Client: The target is a bacterial nucleotidyltransferase: MSTEVRWHYRFRNFSRAYTLLREALEREVAELNELEREGVIQRFEYTFELAWLTLKDRLEYDGVVLATVTPRNVIREAFAAKLITDGAAWTDMLTDRNLMSHTYDFARFETVIENIRNRYLALLDDLYQRFGLEALE
The starting nanobody, numbered sequentially along its chain, is: QVQLQESGGGLVEAGGSLRLSCLGSGLLSGLLLVGWFRQAPGKEREFVASIGVFAGRTNYADSVKGRFTISRDNAKNTVYLQMSSLKPEDTAVYYCAGLDPYVNAVWGQGTQVTVSS

Predicted complex (target, then binder):
């Protein structure tokens, strides 16, 4: 029998992935070689996966019945439940994550990394701070 | 391991100001979220303010909004709580706390703030 609530365990894994992504983005993209840029993309993809799964587990913990368990539906339900505040930006993040898994264009990686830095990190920051504050309280 | 030490507490008259400091012995970048909490005698500890170390996003308890400001200085490894328009009900021990990447809390020992009427 588990002694930890499922979404707590998932959030802990998200926290670790988020930390590694943040650390990888401390350097300017121009300082990263092509392998390092791919590594940033992979860390983002993993962090996003844990983010939407944390939202899924929290929704289920709160008693929300999910008709379909997909990232898109979970994002929609999380916005409706006010667990996130910018559903459109989260949807754009999902779209870009899906596109990243189908490209080997290294020039595109630089543009993607700047989109992560300038737009999507703020969404992940908000998620971390919301659930992290609950852990401190 | 990061350790936190508060300073800047003391006795102040109502309407006055104080700045609390939270110094990390180690890199504050090892903590992803740093906050201030307070505990008055006979009461439960309550949230005051928090700041994300990387993003800098701040949150405040309703009771202190507009009067308290949390900030950070990564070069000095320090988080500050600027308190203004202090009231006797702000009297409490103020604690600095942080959350590491493994969701473990780190707490300081506290600093006393006493607001006289």
């Amino acid at each position: 029998m588990s002694t930890e609530v499922r979404w707590h365990y998932r959030f802990r894994n998200f926290s670790r992935a988020y930390t590694l992504l943040r650390e990888a983005l401390e350097r300017e993209v121009a300082e990263l070689n092509e392998l390092e840029r791919e590594g940033v993309i992979q860390r983002f993809e993993y962090t996003f996966e844990l983010a939407w799964l944390t939202l899924k587990d929290r929704l289920e913990y709160d008693g929300v019945v999910l008709a379909t368990v997909t990232p898109r539906n979970v994002i929609r339900e999380a916005f409706a439940a006010k667990l996130i505040t910018d559903g459109a930006a989260w949807t754009d993040m999902l779209t870009d994550r899906n596109l990243m898994s189908h490209t080997y264009d290294f020039a595109r990686f630089e543009t993607v990394i700047e989109n992560i830095r300038n737009r999507y990190l703020a969404l992940l920051d908000d998620l971390y701070q919301r659930f992290g504050l609950e852990a401190l309280e | 391991q990061v350790q936190l030490q508060e300073s800047g507490g003391g006795l102040v008259e109502a309407g006055g100001s104080l700045r609390l400091s939270c110094l990390g012995s180690g890199l504050l970048s090892g903590l992803l979220l740093v906050g201030w909490f307070r505990q008055a005698p006979g009461k439960e500890r309550e949230f005051v303010a928090s700041i994300g170390v990387f993003a800098g996003r701040t949150n405040y308890a309703d009771s202190v909004k507009g009067r308290f400001t949390i900030s950070r200085d990564n070069a000095k490894n320090t988080v500050y709580l600027q308190m203004s328009s202090l009231k006797p009900e702000d009297t409490a021990v103020y604690y600095c706390a942080g959350l590491d990447p493994y969701v473990n809390a780190v707490w300081g020992q506290g600093t006393q703030v006493t607001v006289s009427s």

Consultant: All structures here are computer models, and the effects on binding are predicted from them rather than measured.

Client: Would proline 101 to threonine, in the binder's CDR3, be expected to raise or lower binding?

Consultant: Lower it, most likely. Pro101 lies against the target's Thr19 and makes a backbone hydrogen bond to Ser15. The mutant cannot be placed reliably on the target, so its contacts are unknown. Proline's ring may help hold the loop in shape.

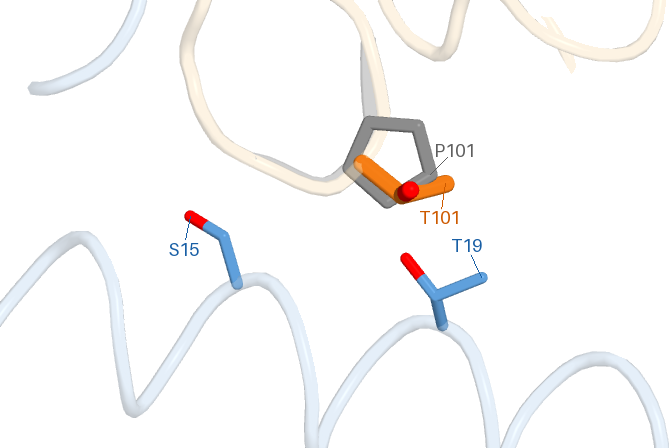
Proline 101 to threonine near Ser15 and Thr19, with the old side chain gray, the new one orange and target residues blue. The close-ups each come from a single predicted structure, whose polar contacts are dashed; the description keeps to bonds found in a majority of the models.

Client: Is binding preserved, improved or reduced following valine 103 to isoleucine, also in CDR3?

Consultant: Reduced, the prediction says. Val103 nestles against the target's Phe11 and Arg12. Isoleucine adds just one carbon, yet the modelled binding position becomes uncertain. Space may be tight there.

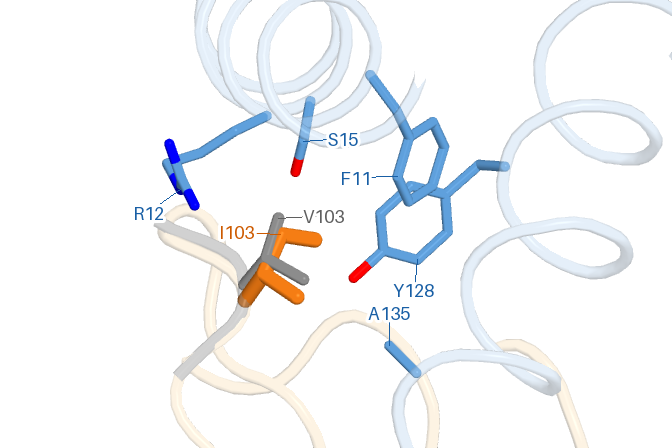
Valine 103 to isoleucine, with the target's Phe11, Arg12 and Ser15.

Client: For tyrosine 102 to aspartate, between those positions, which way does binding move?

Consultant: Upward: predicted binding improves. Tyr102 rests against the target's Arg16, while its backbone hydrogen-bonds to Arg12. Aspartate keeps that bond and forms a salt bridge with Arg16. A negative charge seems to suit this positive patch better than an aromatic ring. This mutant becomes the current lead.

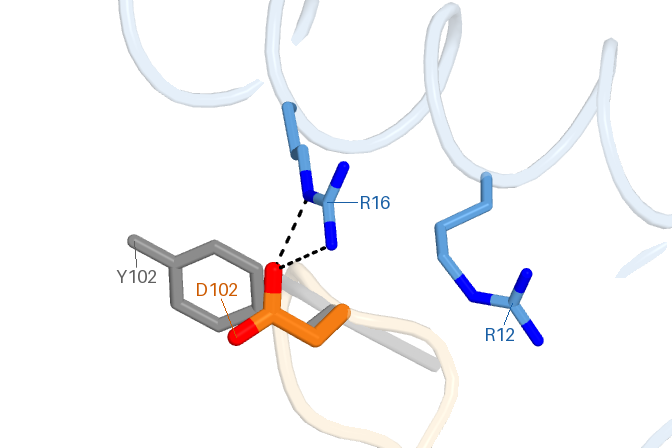
Tyrosine 102 to aspartate, with the target's Arg12 and Arg16.

Client: How does leucine 32 to asparagine, in CDR1, look?

Consultant: Very promising: predicted binding improves greatly. Leu32 touches the target's Tyr18, Thr19 and Tyr128. Asparagine gives up Tyr18 but stays against Tyr128 and hydrogen-bonds to Thr19. These target side chains carry hydroxyl groups, which an amide can pair with and leucine cannot, and that may explain the gain. The binder's Phe54 also reaches Thr19, though Leu33 and Ala55 lose some contact. Asn32 joins Asp102 in the current lead.

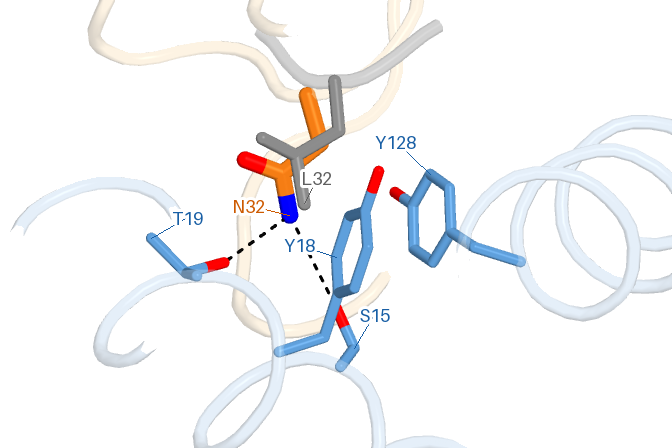
Leucine 32 to asparagine, with the target's Ser15, Tyr18, Thr19 and Tyr128.

Client: Against that lead, should alanine 55 to proline, in CDR2, raise or lower binding?

Consultant: Neither; it would likely leave binding about the same. Ala55 only grazes the target's Arg22 and Asp125, whereas proline leans on Leu121. The binder's Asn32 and Ser50 gain hydrogen bonds, but its Phe37 and Phe54 lose contacts, so the changes may cancel. Alanine stays.

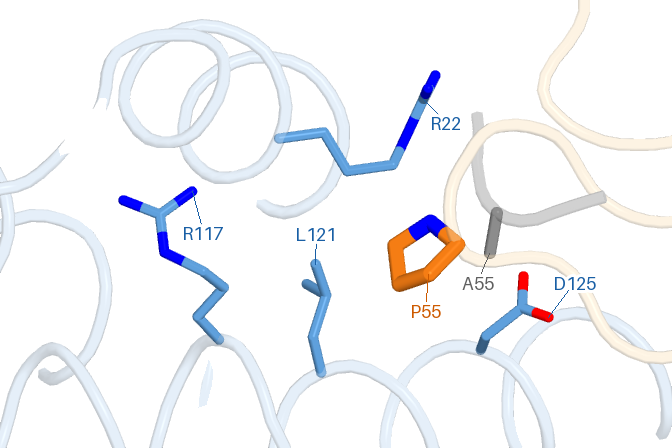
Alanine 55 to proline, with the target's Arg22, Leu121 and Asp125.

Client: Does glycine 98 to aspartate, in CDR3, preserve, improve or reduce binding?

Consultant: It sharply reduces predicted binding. Gly98 hardly reaches the target's Leu136, and the mutant yields no trustworthy arrangement of the complex. With so little direct contact to lose, I suspect the loop needs glycine's small size or backbone freedom.

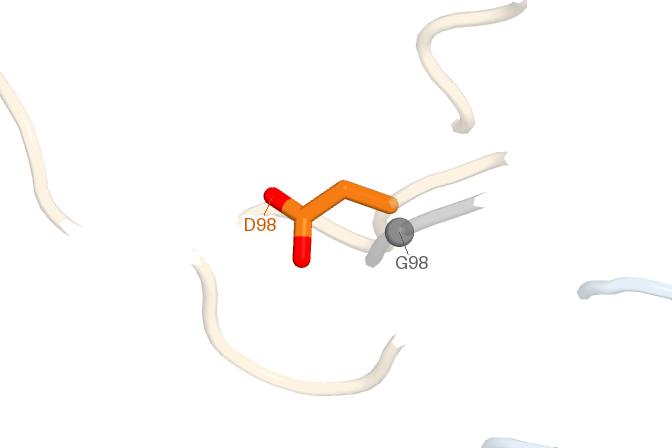
Glycine 98 to aspartate, with no target residue close enough to draw.

Client: What direction does binding take with glycine 52 to leucine, in CDR2?

Consultant: Upward in the prediction. Gly52 just brushes the target's Gln129, while leucine fits against Asp125, Tyr128 and Gln129, apparently filling unused space. Even polar residues offer carbon surfaces for such packing. Within the binder, Asn32 gains a hydrogen bond to the target's Tyr128, and Asn59 replaces Leu33 against its Gln129. The current lead now carries Leu52 too.

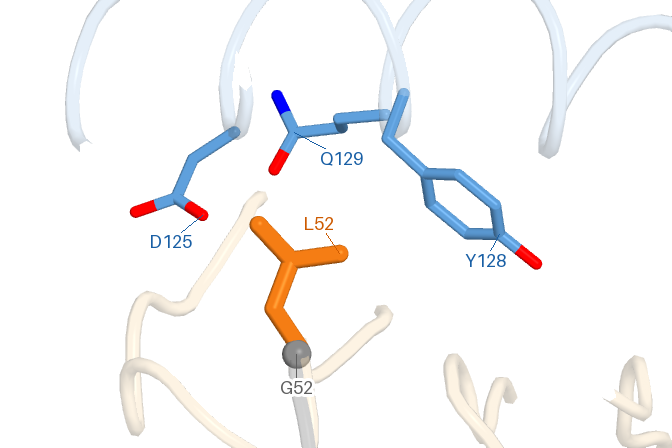
Glycine 52 to leucine, with the target's Asp125, Tyr128 and Gln129.

Client: How does glycine 98 to proline look?

Consultant: Poor; modelled binding deteriorates. Glycine's faint touch on the target's Leu136 gives way to no consistent contact. The binder's Leu33 shifts and Phe37 gains a contact, but Asn32 loses hydrogen bonds to the target's Ser15 and Tyr128. Replacing glycine may disturb how the neighboring loops sit.

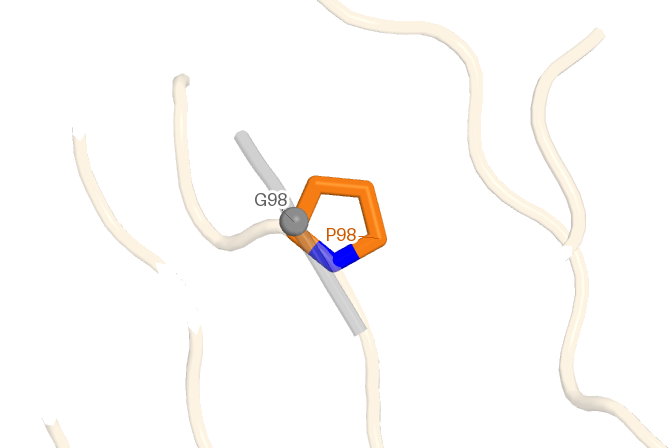
Glycine 98 to proline, with no target residue near enough to show.

Client: Next door, would alanine 97 to tyrosine be expected to raise or lower binding?

Consultant: Lower it, most likely. Ala97 meets the target's Leu136, and tyrosine reaches Leu133 as well. The binder's Arg57 adds a salt bridge to Asp125, but its Leu33 and Leu99 come away from the target's Gly132 and Ala135, respectively. The bulky ring may push its neighbors off the helix.

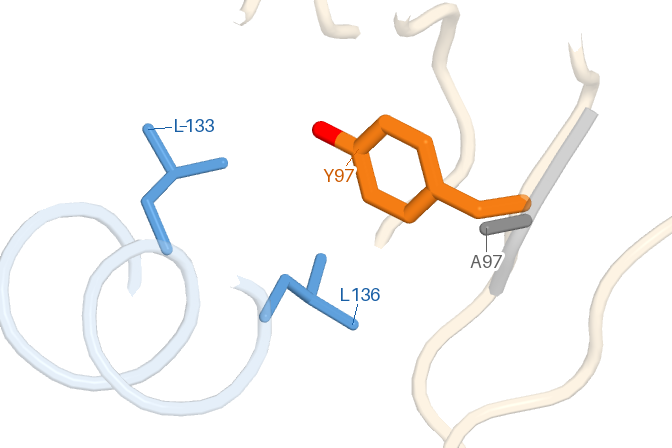
Alanine 97 to tyrosine, with the target's Leu133 and Leu136.

Client: Is binding preserved, improved or reduced after arginine 57 to serine, in CDR2?

Consultant: Preserved, by the prediction. Arg57 forms a salt bridge with the target's Asp126; serine loses it and only skims Gln129. The bridge apparently adds little, perhaps because water competes for both charges. With no gain, the current lead keeps arginine.

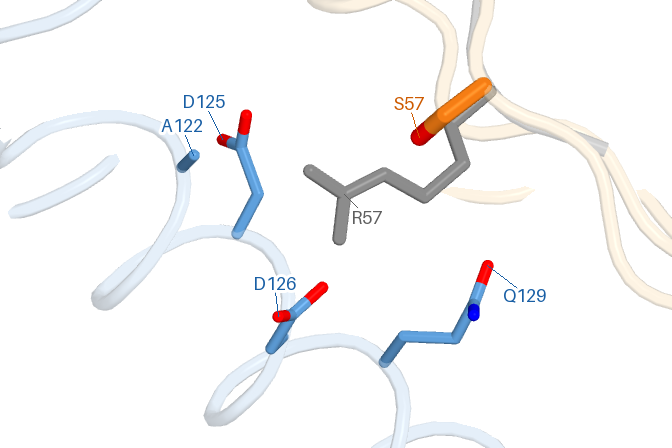
Arginine 57 to serine, with the target's Asp126 and Gln129.

Client: And which way does binding go with arginine 57 to lysine?

Consultant: No real change is predicted. Lysine retains the positive charge and the bridge to the target's Asp126. Since serine does about as well without either, the position looks tolerant. Arginine stays.

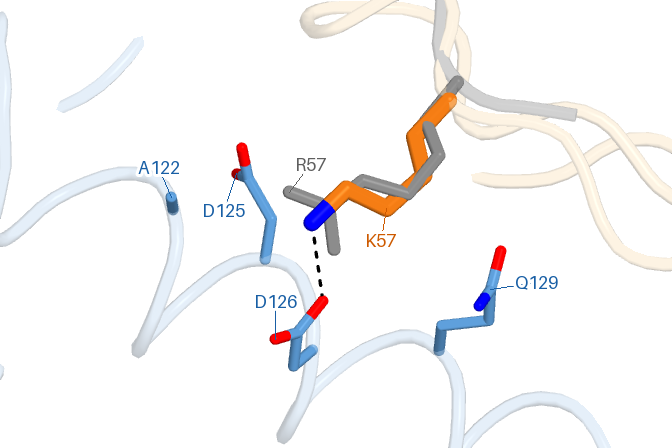
Arginine 57 to lysine, with the target's Asp126 and Gln129.

Client: How does valine 103 to lysine look?

Consultant: Very poor; predicted binding falls steeply. Lysine keeps valine's contact with the target's Phe11 but loses Arg12, whose positive charge may repel it. Isoleucine also does worse without any charge, so a compact fit probably matters too.

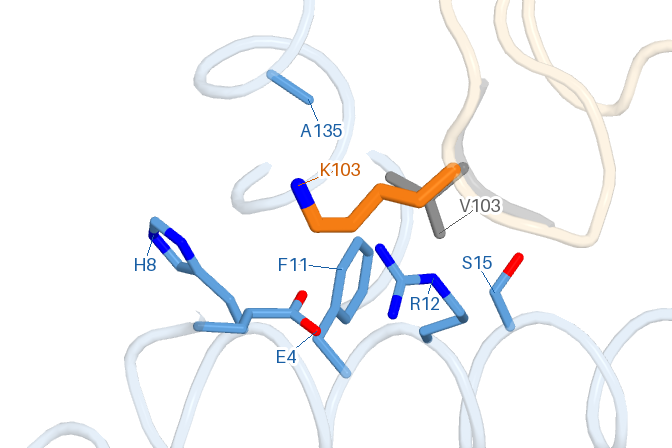
Valine 103 to lysine, with the target's Phe11 and Arg12.

Client: Should glycine 98 to leucine raise or lower binding?

Consultant: Lower it, in all likelihood. Like glycine, leucine scarcely meets the target's Leu136. The binder's Leu33 gains contact with Tyr128, but Asn32 loses its bonds to the target's Ser15 and Tyr128, and Phe54 leaves Thr19. Charged, cyclic and hydrophobic replacements all do worse, suggesting that a side chain here upsets the binder's shape.

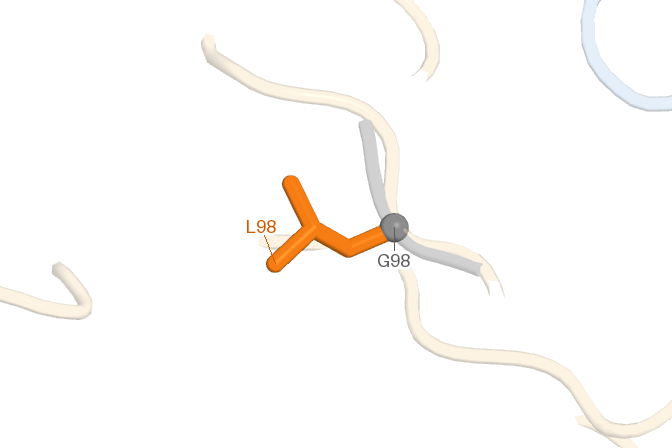
Glycine 98 to leucine, with no target residue within drawing range.

Client: Does proline 101 to tyrosine preserve, improve or reduce binding?

Consultant: It reduces predicted binding. Tyrosine keeps the backbone bond to the target's Ser15 and the contact with Thr19, and adds Arg16. However, the binder's Asn32 loses its own bond to Ser15. Taken with threonine, this suggests that proline's shape is worth more than extra reach.

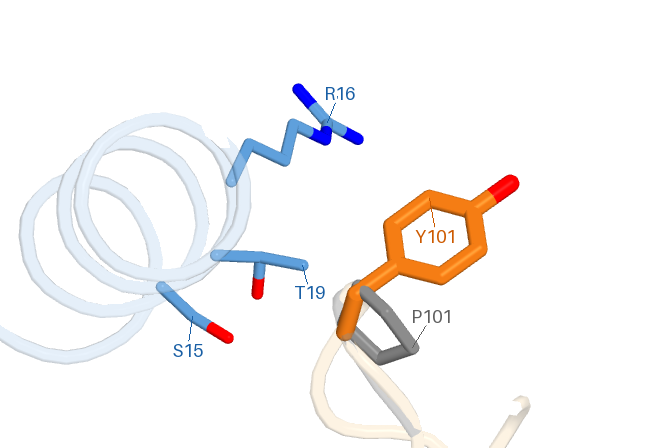
Proline 101 to tyrosine, with the target's Ser15, Arg16 and Thr19.

Client: For leucine 52 to asparagine, what is the direction of any change?

Consultant: Downward: modelled binding deteriorates. Asparagine trades leucine's fit against the target's Asp125, Tyr128 and Gln129 for a hydrogen bond to Tyr18. Other contacts shuffle, with the binder's Asn32 losing its bonds to Ser15 and Tyr128. The swap that helps at position 32 hurts here, probably because this spot needs nonpolar filling.

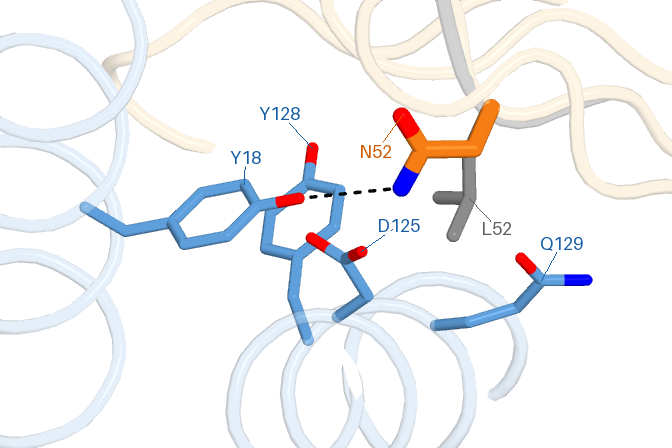
Leucine 52 to asparagine, with the target's Tyr18, Asp125, Tyr128 and Gln129.

Client: How does asparagine 59 to arginine, in CDR2, look?

Consultant: Unremarkable, with predicted binding about the same. Both side chains lie against the target's Gln129. The binder's Leu33 and Ser50 also engage Gln129, and its Arg57 adds a bridge to Asp125. The contacts don't explain why this brings no gain. Asparagine stays.

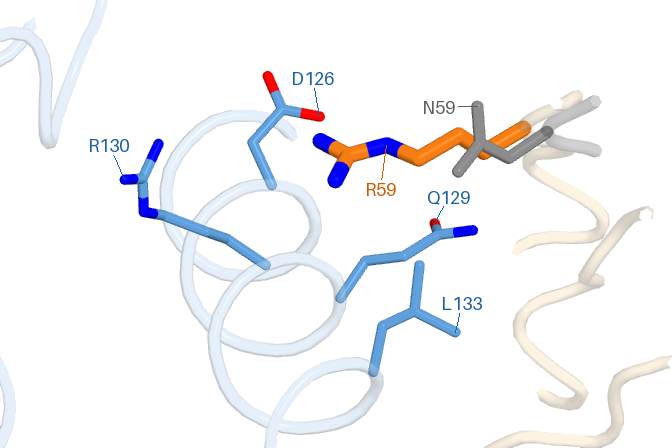
Asparagine 59 to arginine, with the target's Asp126, Gln129 and Arg130.

Client: Would leucine 52 to phenylalanine be expected to raise or lower binding?

Consultant: Lower it, most likely. The ring meets the same target residues as leucine: Asp125, Tyr128 and Gln129. The binder's Ser50 and Arg57 gain polar contacts, but its Asn32, Leu33 and Phe54 lose their holds on Ser15, Gly132 and Thr19, respectively. Phenylalanine may be too bulky to fit without displacing neighbors.

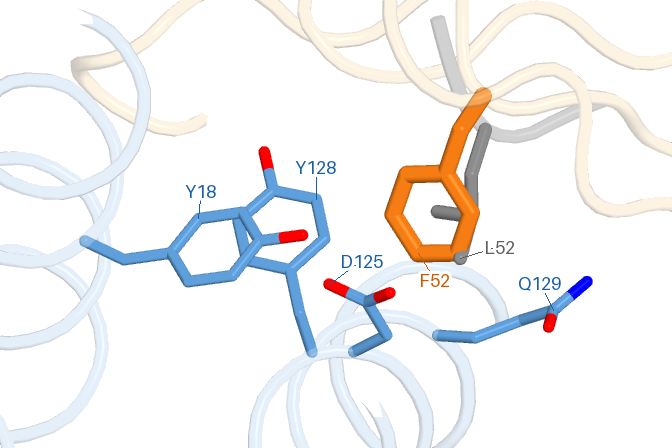
Leucine 52 to phenylalanine, with the target's Asp125, Tyr128 and Gln129.

Client: Is binding preserved, improved or reduced following alanine 55 to serine?

Consultant: Preserved, the model suggests. Like alanine, serine makes only glancing contact with the target's Arg22 and Asp125. Proline is also neutral, so this position seems peripheral. Alanine stays.

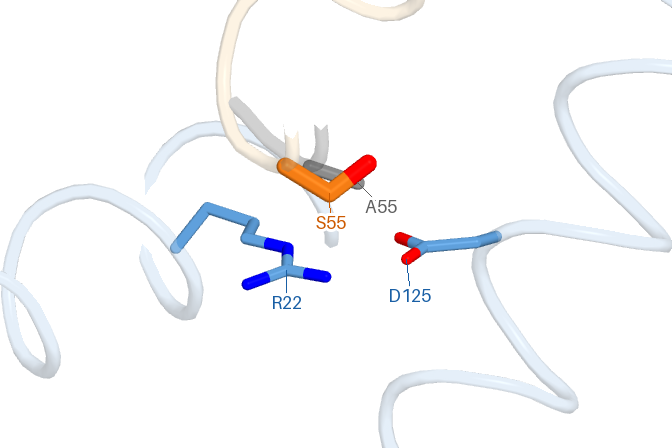
Alanine 55 to serine, with the target's Arg22 and Asp125.

Client: Which design comes out best overall?

Consultant: The one with three substitutions: tyrosine 102 to aspartate, leucine 32 to asparagine and glycine 52 to leucine. It is predicted to bind far better than the starting nanobody, and its interface is modelled with confidence.

Its sequence is: QVQLQESGGGLVEAGGSLRLSCLGSGLLSGLNLVGWFRQAPGKEREFVASILVFAGRTNYADSVKGRFTISRDNAKNTVYLQMSSLKPEDTAVYYCAGLDPDVNAVWGQGTQVTVSS

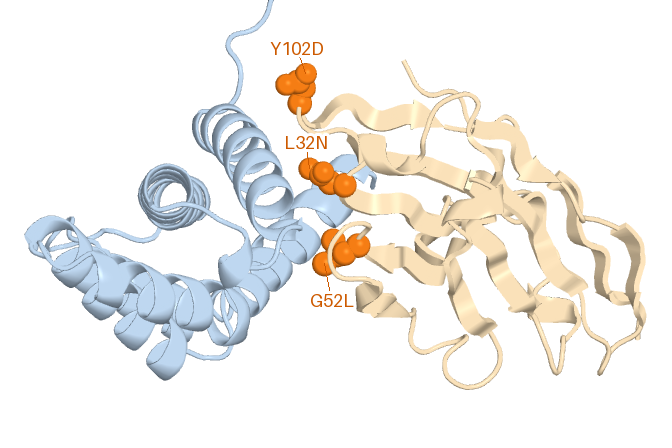
The final complex, with the target pale blue, the binder pale orange and side chains that differ from the start as orange spheres.

Client: What does this target want from a binder?

Consultant: The predictions favor a binder spanning two helical stretches of the target, Phe11 to Glu26 and Asp125 to Leu136. Along the first, they favor a compact valine at binder position 103 against Phe11 and Arg12, an aspartate at 102 paired with Arg16, and proline at 101 beside Ser15 and Thr19. A small polar amide at 32 links both stretches by hydrogen-bonding to Ser15, Thr19 and Tyr128.

Along the second, they favor a medium-sized hydrophobic side chain, leucine, at 52 against Asp125, Tyr128 and Gln129. The binder's Leu33, Phe37, Phe47, Ala97, Leu99 and Trp107 cover the nonpolar patch around the target's Leu133 and Leu136, while its Phe54 lies over Thr19, Arg22, Glu23 and Glu26. Of these supporting positions, only 97 is tested. Binder positions 55, 57 and 59 tolerate the substitutions tried without benefiting.

The predictions argue against replacing the binder's Gly98 or Pro101, adding bulk at 97, putting anything larger or positive at 103, or using an amide or aromatic ring at 52. Extra contacts tend not to pay when they come at the cost of existing ones, especially the hydrogen bonds of the binder's Asn32.